A methionine on a strand, its flexible, sulfur-bearing side chain in the company of a valine and a phenylalanine, marked the site on the YcgL domain-containing protein OPDIPICF_02519 from a BD1-7 clade bacterium. The binder was a helical minibinder of 82 residues. All structures and changes in binding described here were predicted by computer, with nothing measured at the bench.

Target sequence: MKKDMNSKLLCSVYRSASREGMYLYVKTSDELSKVPDALISLLGQPELVMKFLVVPEKSVARVTGQAVMDAIEEKGFYLQMPLVEDDDMADIAQKNSKLNKLA

Starting binder: SEEEELKSFKQNIESIGKNKNLSEKEKQYNYLVLFQAILDSPYEFKKEIIKQFKKYAPDFYKKLVKDFSGNEELRKIFEELQ

Backbone model:
Amino acid sequence: MKKDMNSKLLCSVYRSASREGMYLYVKTSDELSKVPDALISLLGQPELVMKFLVVPEKSVARVTGQAVMDAIEEKGFYLQMPLVEDDDMADIAQKNSKLNKLA
Amino acid sequence: SEEEELKSFKQNIESIGKNKNLSEKEKQYNYLVLFQAILDSPYEFKKEIIKQFKKYAPDFYKKLVKDFSGNEELRKIFEELQ
Repeated sequence: MKKDMNSKLLCSVYRSASREGMYLYVKTSDELSKVPDALISLLGQPELVMKFLVVPEKSVARVTGQAVMDAIEEKGFYLQMPLVEDDDMADIAQKNSKLNKLA
Repeated sequence: SEEEELKSFKQNIESIGKNKNLSEKEKQYNYLVLFQAILDSPYEFKKEIIKQFKKYAPDFYKKLVKDFSGNEELRKIFEELQ
């Protein structure tokens, strides 16, 4: 019963025109309606990149899907901070390529 | 459903590749987000999505092969898709 009610959330992912590497996740049905005007101004002209089904147990970059869903439930959006350096992307890729070695 | 998930991933991969406003770095990031979402998926579903990366995002696919061949399951998929 409980498992069927909230295991997935369809999200729209917007890129920031002003802050490369910063992304805004929102519930697709809300679009940007729950995002504060000050944040919209900071991000510039947010552009829709994709629609993406967030699942609690799967990773979204460096955070869990649950963390994204919790932020959206609480605030109406999740703001992905930019990766610090290019090697953050490579590090994520390498960690996922070595999962079976850690077992 | 699995069919709807597959269609959604294919549409995302194509849309990212066609987006003129995304730098190559940004495309790679968004592709990585999608790839992470399917890493613990059933083998055949994972293989099909990786096939879509090979077809529609060949530069990202090359990076997957280069960086992820240390994973035994993924290496097997890459070999099957060659």

Round 1 applied Ala37Val/Gly70Ala to the starting design, and the variant ranked lower. The edits added a branched side chain in helix 2 and a methyl group in a loop. Neither design could be placed reliably on the target, so no contacts explained the drop.

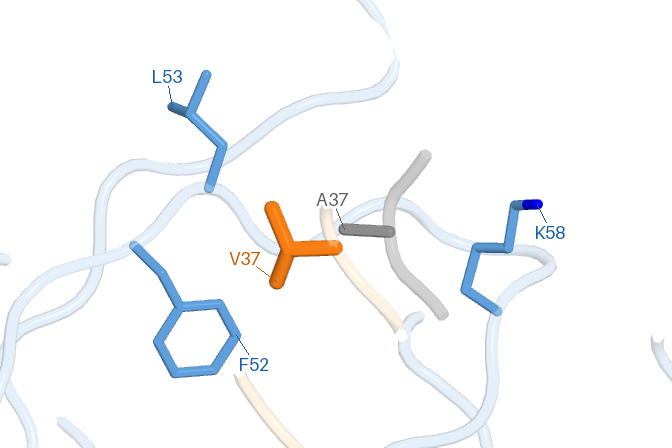
Ala37Val near target Phe52, Leu53 and Lys58, with the old side chain in gray, the new one in orange and target residues in blue. These views use one predicted model apiece and draw its polar contacts as dashes; the discussion ignores those that don't recur across predictions.

In round 2, Ser15Asn/Leu32Arg/Leu39Lys left the ranking about where it was. It exchanged polar residues in helix 1 and put positive charges in place of leucines in helix 2 and the following loop. The binding mode remained uncertain, and the starting design was retained.

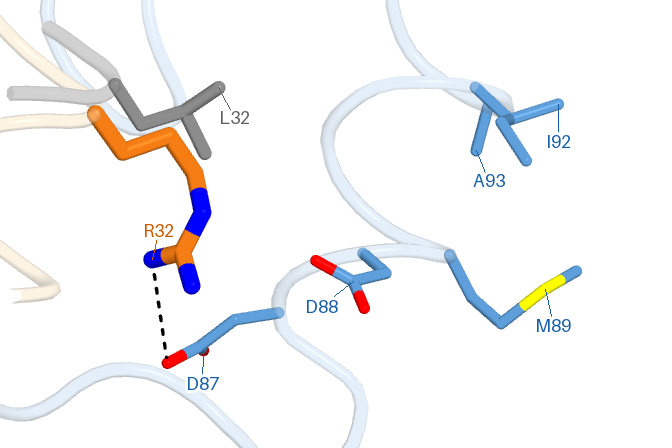
Leu32Arg with target Asp87, Asp88, Met89, Ile92 and Ala93.

Asn19Arg, in round 3, was computed to be unfavorable. With either the short amide or the long cation at this loop position, the binder had no settled placement from which to read a cause.

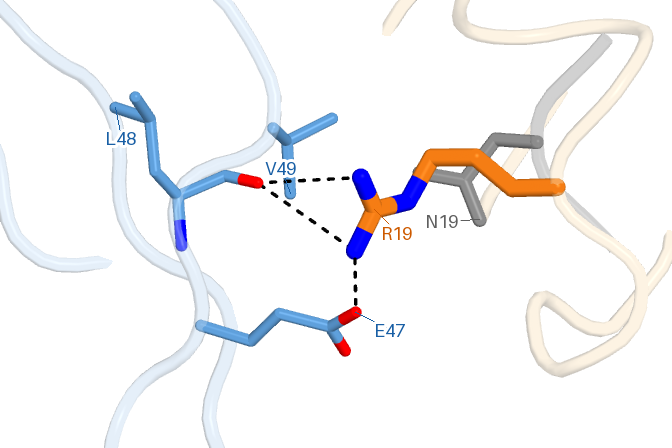
Asn19Arg with target Glu47, Leu48 and Val49.

Round 4 introduced Asn21Lys/Ala37Gln/Asp67Tyr, which was expected to enhance affinity greatly. The binder now took up a defined position. Its loop residue Lys21 lay against target Glu47, forming a salt bridge with it and a backbone hydrogen bond to target Arg15. In helix 2, Gln37 rested on target Phe52, made a backbone hydrogen bond to target Lys58 and bonded to the main chain of target Ser59. In helix 4, Tyr67 covered target Asp86, Met89 and Ala90 and hydrogen-bonded to that aspartate.

Each edit made chemical sense: a cation met a carboxylate, an amide reached a backbone that alanine could not, and a ring replaced an acid beside a partly acidic, partly nonpolar patch. Since they arrived together, none could take sole credit. All three were carried forward in the best design so far.

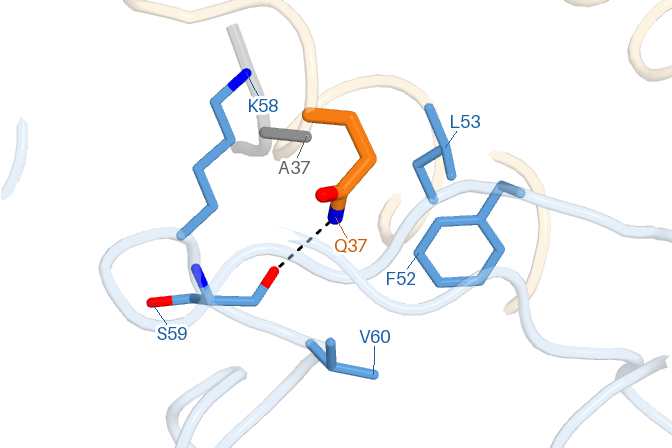
Ala37Gln with target Phe52, Leu53, Lys58, Ser59 and Val60.

With Asn30Leu in round 5, the design ranked higher. In helix 2, Asn30 had hydrogen-bonded to target Tyr23 while touching target Val49 and Met50. Leucine gave up the bond but kept those nonpolar neighbors, suggesting that a hydrocarbon suited this patch better than an amide did. The gain came even though binder Lys21 no longer lay closely against target Glu47, nor binder Tyr67 against target Asp86. Leu30 was kept.

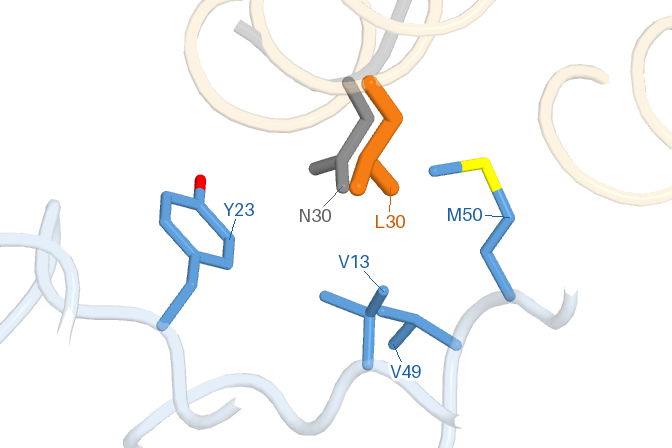
Asn30Leu among target Val13, Tyr23, Val49 and Met50.

Round 6 tried Glu26Leu/Leu34Met, which was expected to reduce affinity sharply. Both positions lay in helix 2. Glu26 had formed a salt bridge with target Arg15, despite sitting against the like charge of target Glu20, and Leu34 had touched target Met50. The variant had no dependable placement. Losing the salt bridge was a plausible cause, although the change at position 34 may have contributed.

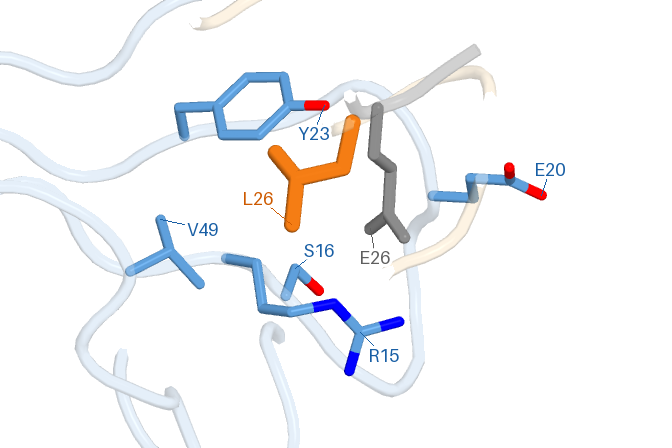
Glu26Leu, with the variant laid onto the earlier design's pose, near target Arg15, Glu20 and Tyr23.

Glu26Tyr/Leu32Lys/Leu39Met ranked far lower in round 7, and the binder's position again became uncertain. The edits removed the acid facing target Arg15, put a charge where Leu32 of helix 2 had met target Met89 and Ile92, and replaced a loop leucine that had touched target Asn96. Either the lost ion pair or a lysine against a nonpolar surface could have been costly.

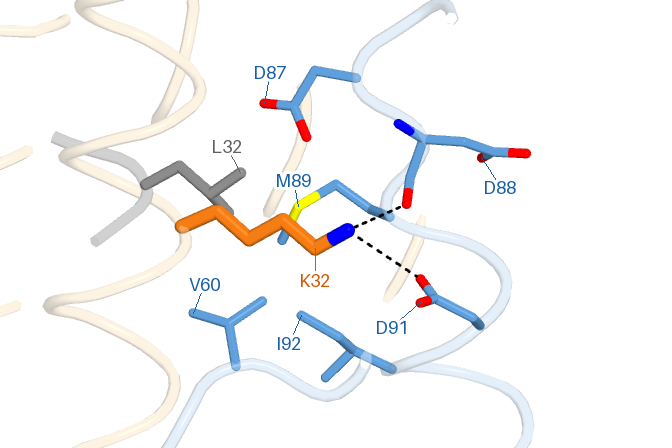
Leu32Lys with target Val60, Asp88, Met89 and Ile92.

In round 8, the single edit Tyr29Ile was computed to be strongly unfavorable. From helix 2, the tyrosine had contacted target Tyr23, Gln80 and Leu83 and hydrogen-bonded to target Tyr25. Isoleucine reached only Leu83. New contacts from binder Lys21, Leu22 and Leu30 to target Glu47, Arg15 and Tyr23, respectively, did not compensate. The position appeared to need the ring's reach, its hydroxyl or both.

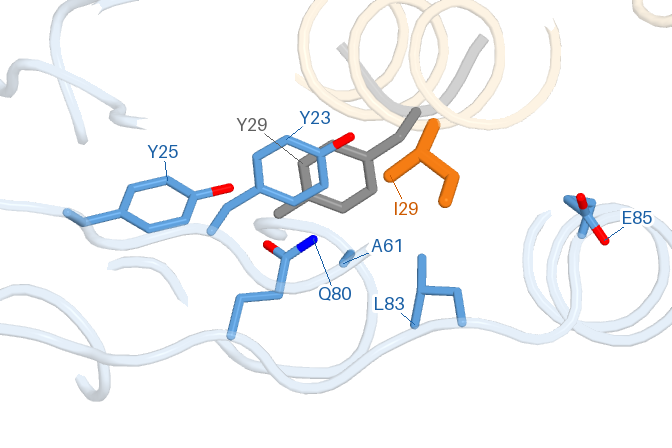
Tyr29Ile with target Tyr23, Tyr25, Gln80 and Leu83.

Round 9 brought Leu34Trp/Lys63Trp and a large fall in predicted affinity. Trp34 kept the contact with target Met50 and extended to Phe52. In helix 4, Trp63 exchanged the lysine's salt bridge to target Asp86 for contact with target Met89 and Ala93. Elsewhere, binder Gln28 reached target Met89 and binder Leu30 reached target Tyr23, but binder Gln36 and Tyr67 lost their packing against target Ala61 and Met89, respectively. The missing salt bridge, or bulky rings displacing their neighbors, may have outweighed the added contacts.

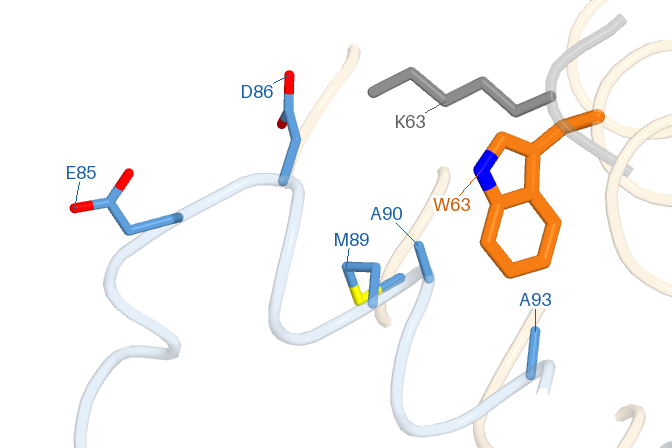
Lys63Trp with target Glu85, Asp86, Met89, Ala90 and Ala93.

Lys21Glu/Glu73Asp, in round 10, ranked far below the best design so far. Reversing the charge at position 21 replaced the salt bridge to target Glu47 with acid facing acid. Position 73, in helix 5, had no lasting contact in either form, making repulsion the likelier explanation. Packing was also lost between binder Tyr29, Gln36 and Tyr67 and their respective target partners Leu83, Ala61 and Met89.

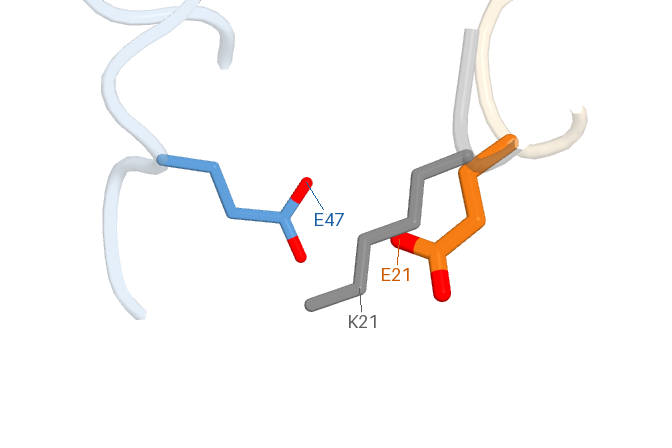
Lys21Glu beside target Glu47.

Round 11 made the edit Ser69Gly, which was computed to be roughly neutral. Neither residue engaged the target consistently from this loop, in keeping with the lack of effect. The serine stayed.

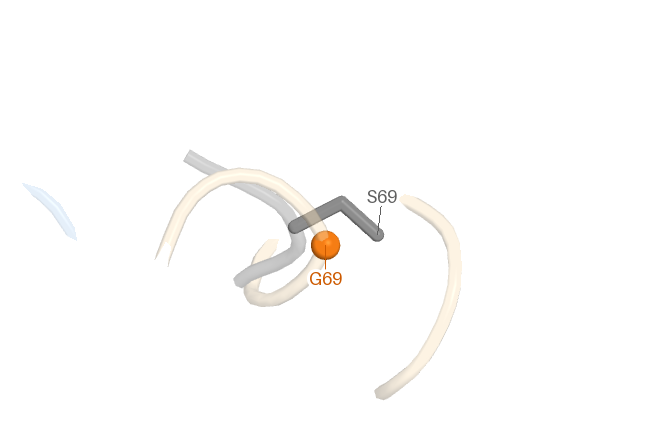
Ser69Gly, with no target residue close enough to be drawn.

In round 12, Gln28Asp/Tyr31Leu was computed to be favorable. Neither of the original helix 2 residues had held a steady contact. Afterwards Asp28 only grazed target Met89 and Leu31 still had no lasting partner, so direct contacts explained little. Elsewhere, binder Ile16 met target Met50, binder Leu30 met target Tyr23, and binder Gln36 gained a hydrogen bond to target Asn96, while binder Tyr29 left target Leu83. The helices may have settled a little differently against the site. Both edits joined the best design so far.

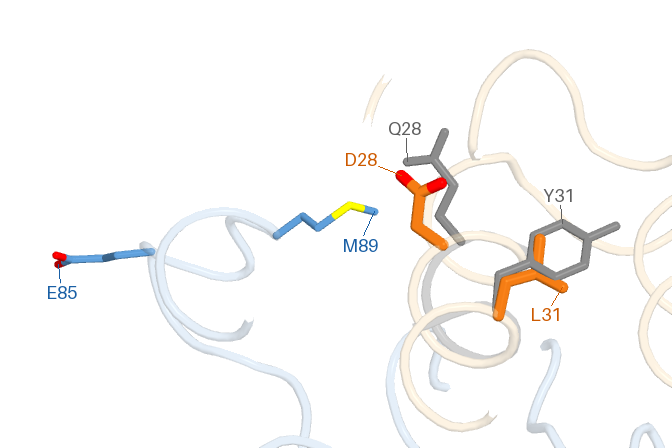
Gln28Asp/Tyr31Leu with target Glu85 and Met89.

Glu26Tyr/Leu64Ala/Glu72Asp was expected to reduce affinity greatly in round 13. No reliable binding mode remained. Leu64 in helix 4 had only brushed target Met89, and Glu72 in helix 5 had no regular target partner. As in rounds 6 and 7, the loss accompanied removal of binder Glu26, pointing to its salt bridge with target Arg15. That residue was never edited alone, however, and shortening Leu64 could also have loosened the binder's own fold.

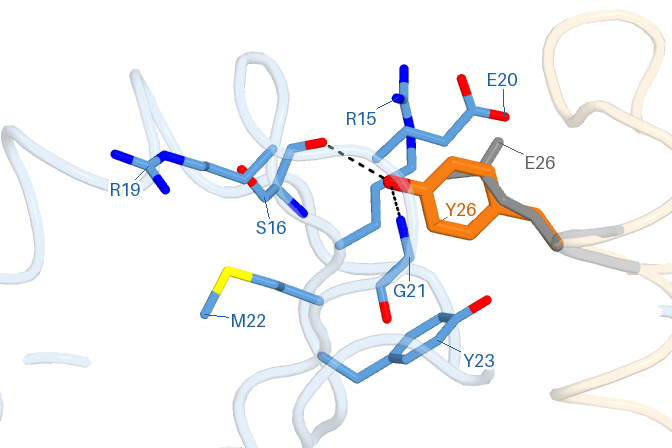
Glu26Tyr with target Arg15, Arg19, Glu20 and Tyr23.

Round 14 combined Lys25Leu/Gln37Met/Asn71Leu and ranked much lower. Met37 preserved the contact with target Phe52 and the backbone hydrogen bond to target Lys58, and also leaned on that lysine, but it had no amide to bond to the main chain of target Ser59. In helix 2, Leu25 lay against target Glu20, which Lys25 had only skimmed, and the loop edit at 71 removed a faint contact with target Asn100. Binder Gln36 also lost its hydrogen bond to target Asn96. Extra packing seemed a poor substitute for these polar interactions.

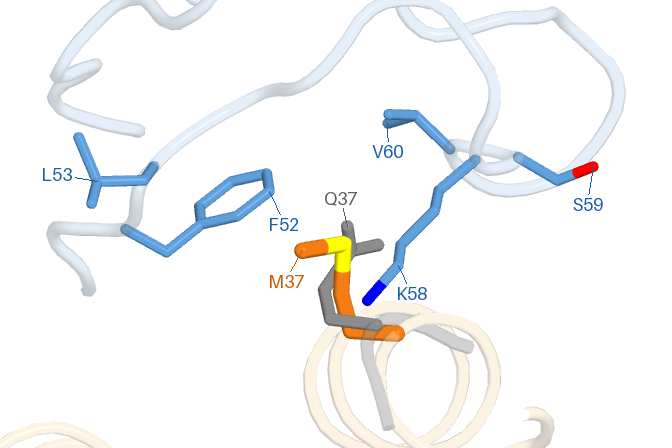
Gln37Met with target Phe52, Lys58, Ser59 and Val60.

For Tyr29Phe/Gln36Tyr/Phe68Met in round 15, the computed effect was strongly unfavorable, and the binder could no longer be positioned with confidence. Phe29 lacked the hydroxyl that had bonded to target Tyr25. In helix 2, Gln36 had fitted against target Ser59 and Asn96, hydrogen-bonding to the latter and to the backbone of target Ala61, an arrangement a tyrosine would probably struggle to reproduce. Phe68 in helix 4 had rested on target Ala93. Any of the three edits could have mattered.

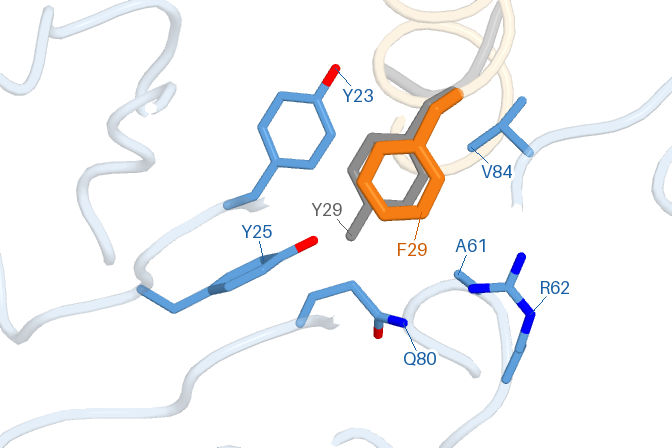
Tyr29Phe with target Tyr23, Tyr25, Ala61 and Gln80.

Asn12Tyr/Leu30Met/Gln36Trp, in round 16, ranked far lower and left the complex poorly defined. Asn12 in helix 1 had hydrogen-bonded to the backbone of target Lys51, and Leu30 had sat among target Tyr23, Val49 and Met50. Both variants with an aromatic residue at binder position 36 thus fared badly, consistent with a space suited to a slender amide, though each carried other interface edits.

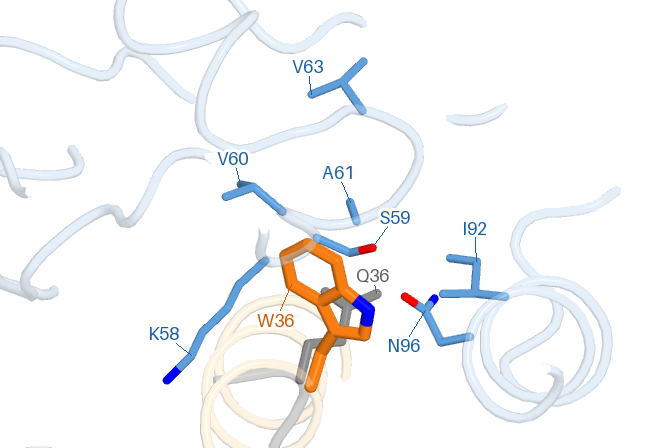
Gln36Trp, with the variant laid onto the earlier design's pose, near target Ser59, Ala61, Ile92 and Asn96.

The best design overall came from round 12 and carried Asn21Lys/Gln28Asp/Asn30Leu/Tyr31Leu/Ala37Gln/Asp67Tyr. It ranked far higher than the start, and its interface was predicted with confidence.

Final binder: SEEEELKSFKQNIESIGKNKKLSEKEKDYLLLVLFQQILDSPYEFKKEIIKQFKKYAPDFYKKLVKYFSGNEELRKIFEELQ

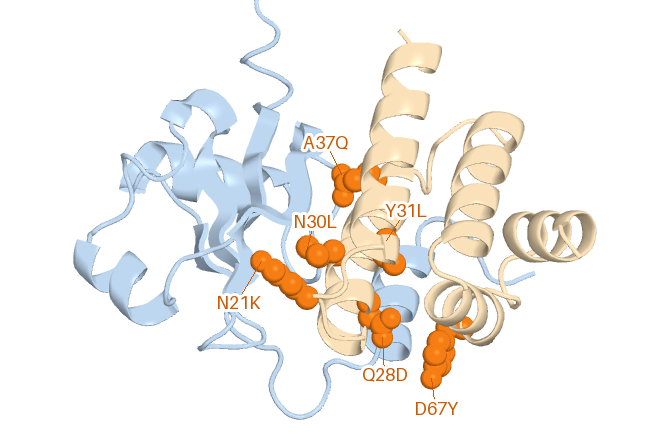
The whole final complex, with the target in pale blue, the binder in pale orange and side chains that differ from the start as orange spheres.

The predictions favored a binder whose helix 2 carried most of the interface, with a nonpolar center. Binder Leu30, Val33 and Leu34, helped by Ile16, covered target Met50 and its neighbors, and leucine outranked asparagine at 30 in a direct comparison. Binder Leu32, Phe60, Lys63, Tyr67 and Phe68 lined the target helix from Met89 to Ala93. Around these surfaces, the favored side chains made specific polar contacts: tyrosine at 29 for target Tyr25, glutamines at 36 and 37 for target Asn96 and the backbone from Lys58 to Ala61, a positive charge at 21 for target Glu47, and a negative one at 26 for target Arg15. Binder Asp40 also paired with target Lys58, though it was never varied.

The clearest edit to avoid was isoleucine in place of binder Tyr29. On the weaker evidence of combined edits, the predictions also disfavored an acid at 21, loss of the acid at 26, lysine at 32, tryptophans at 34 and 63, and aromatic or nonpolar replacements for the amides at 12, 36 and 37.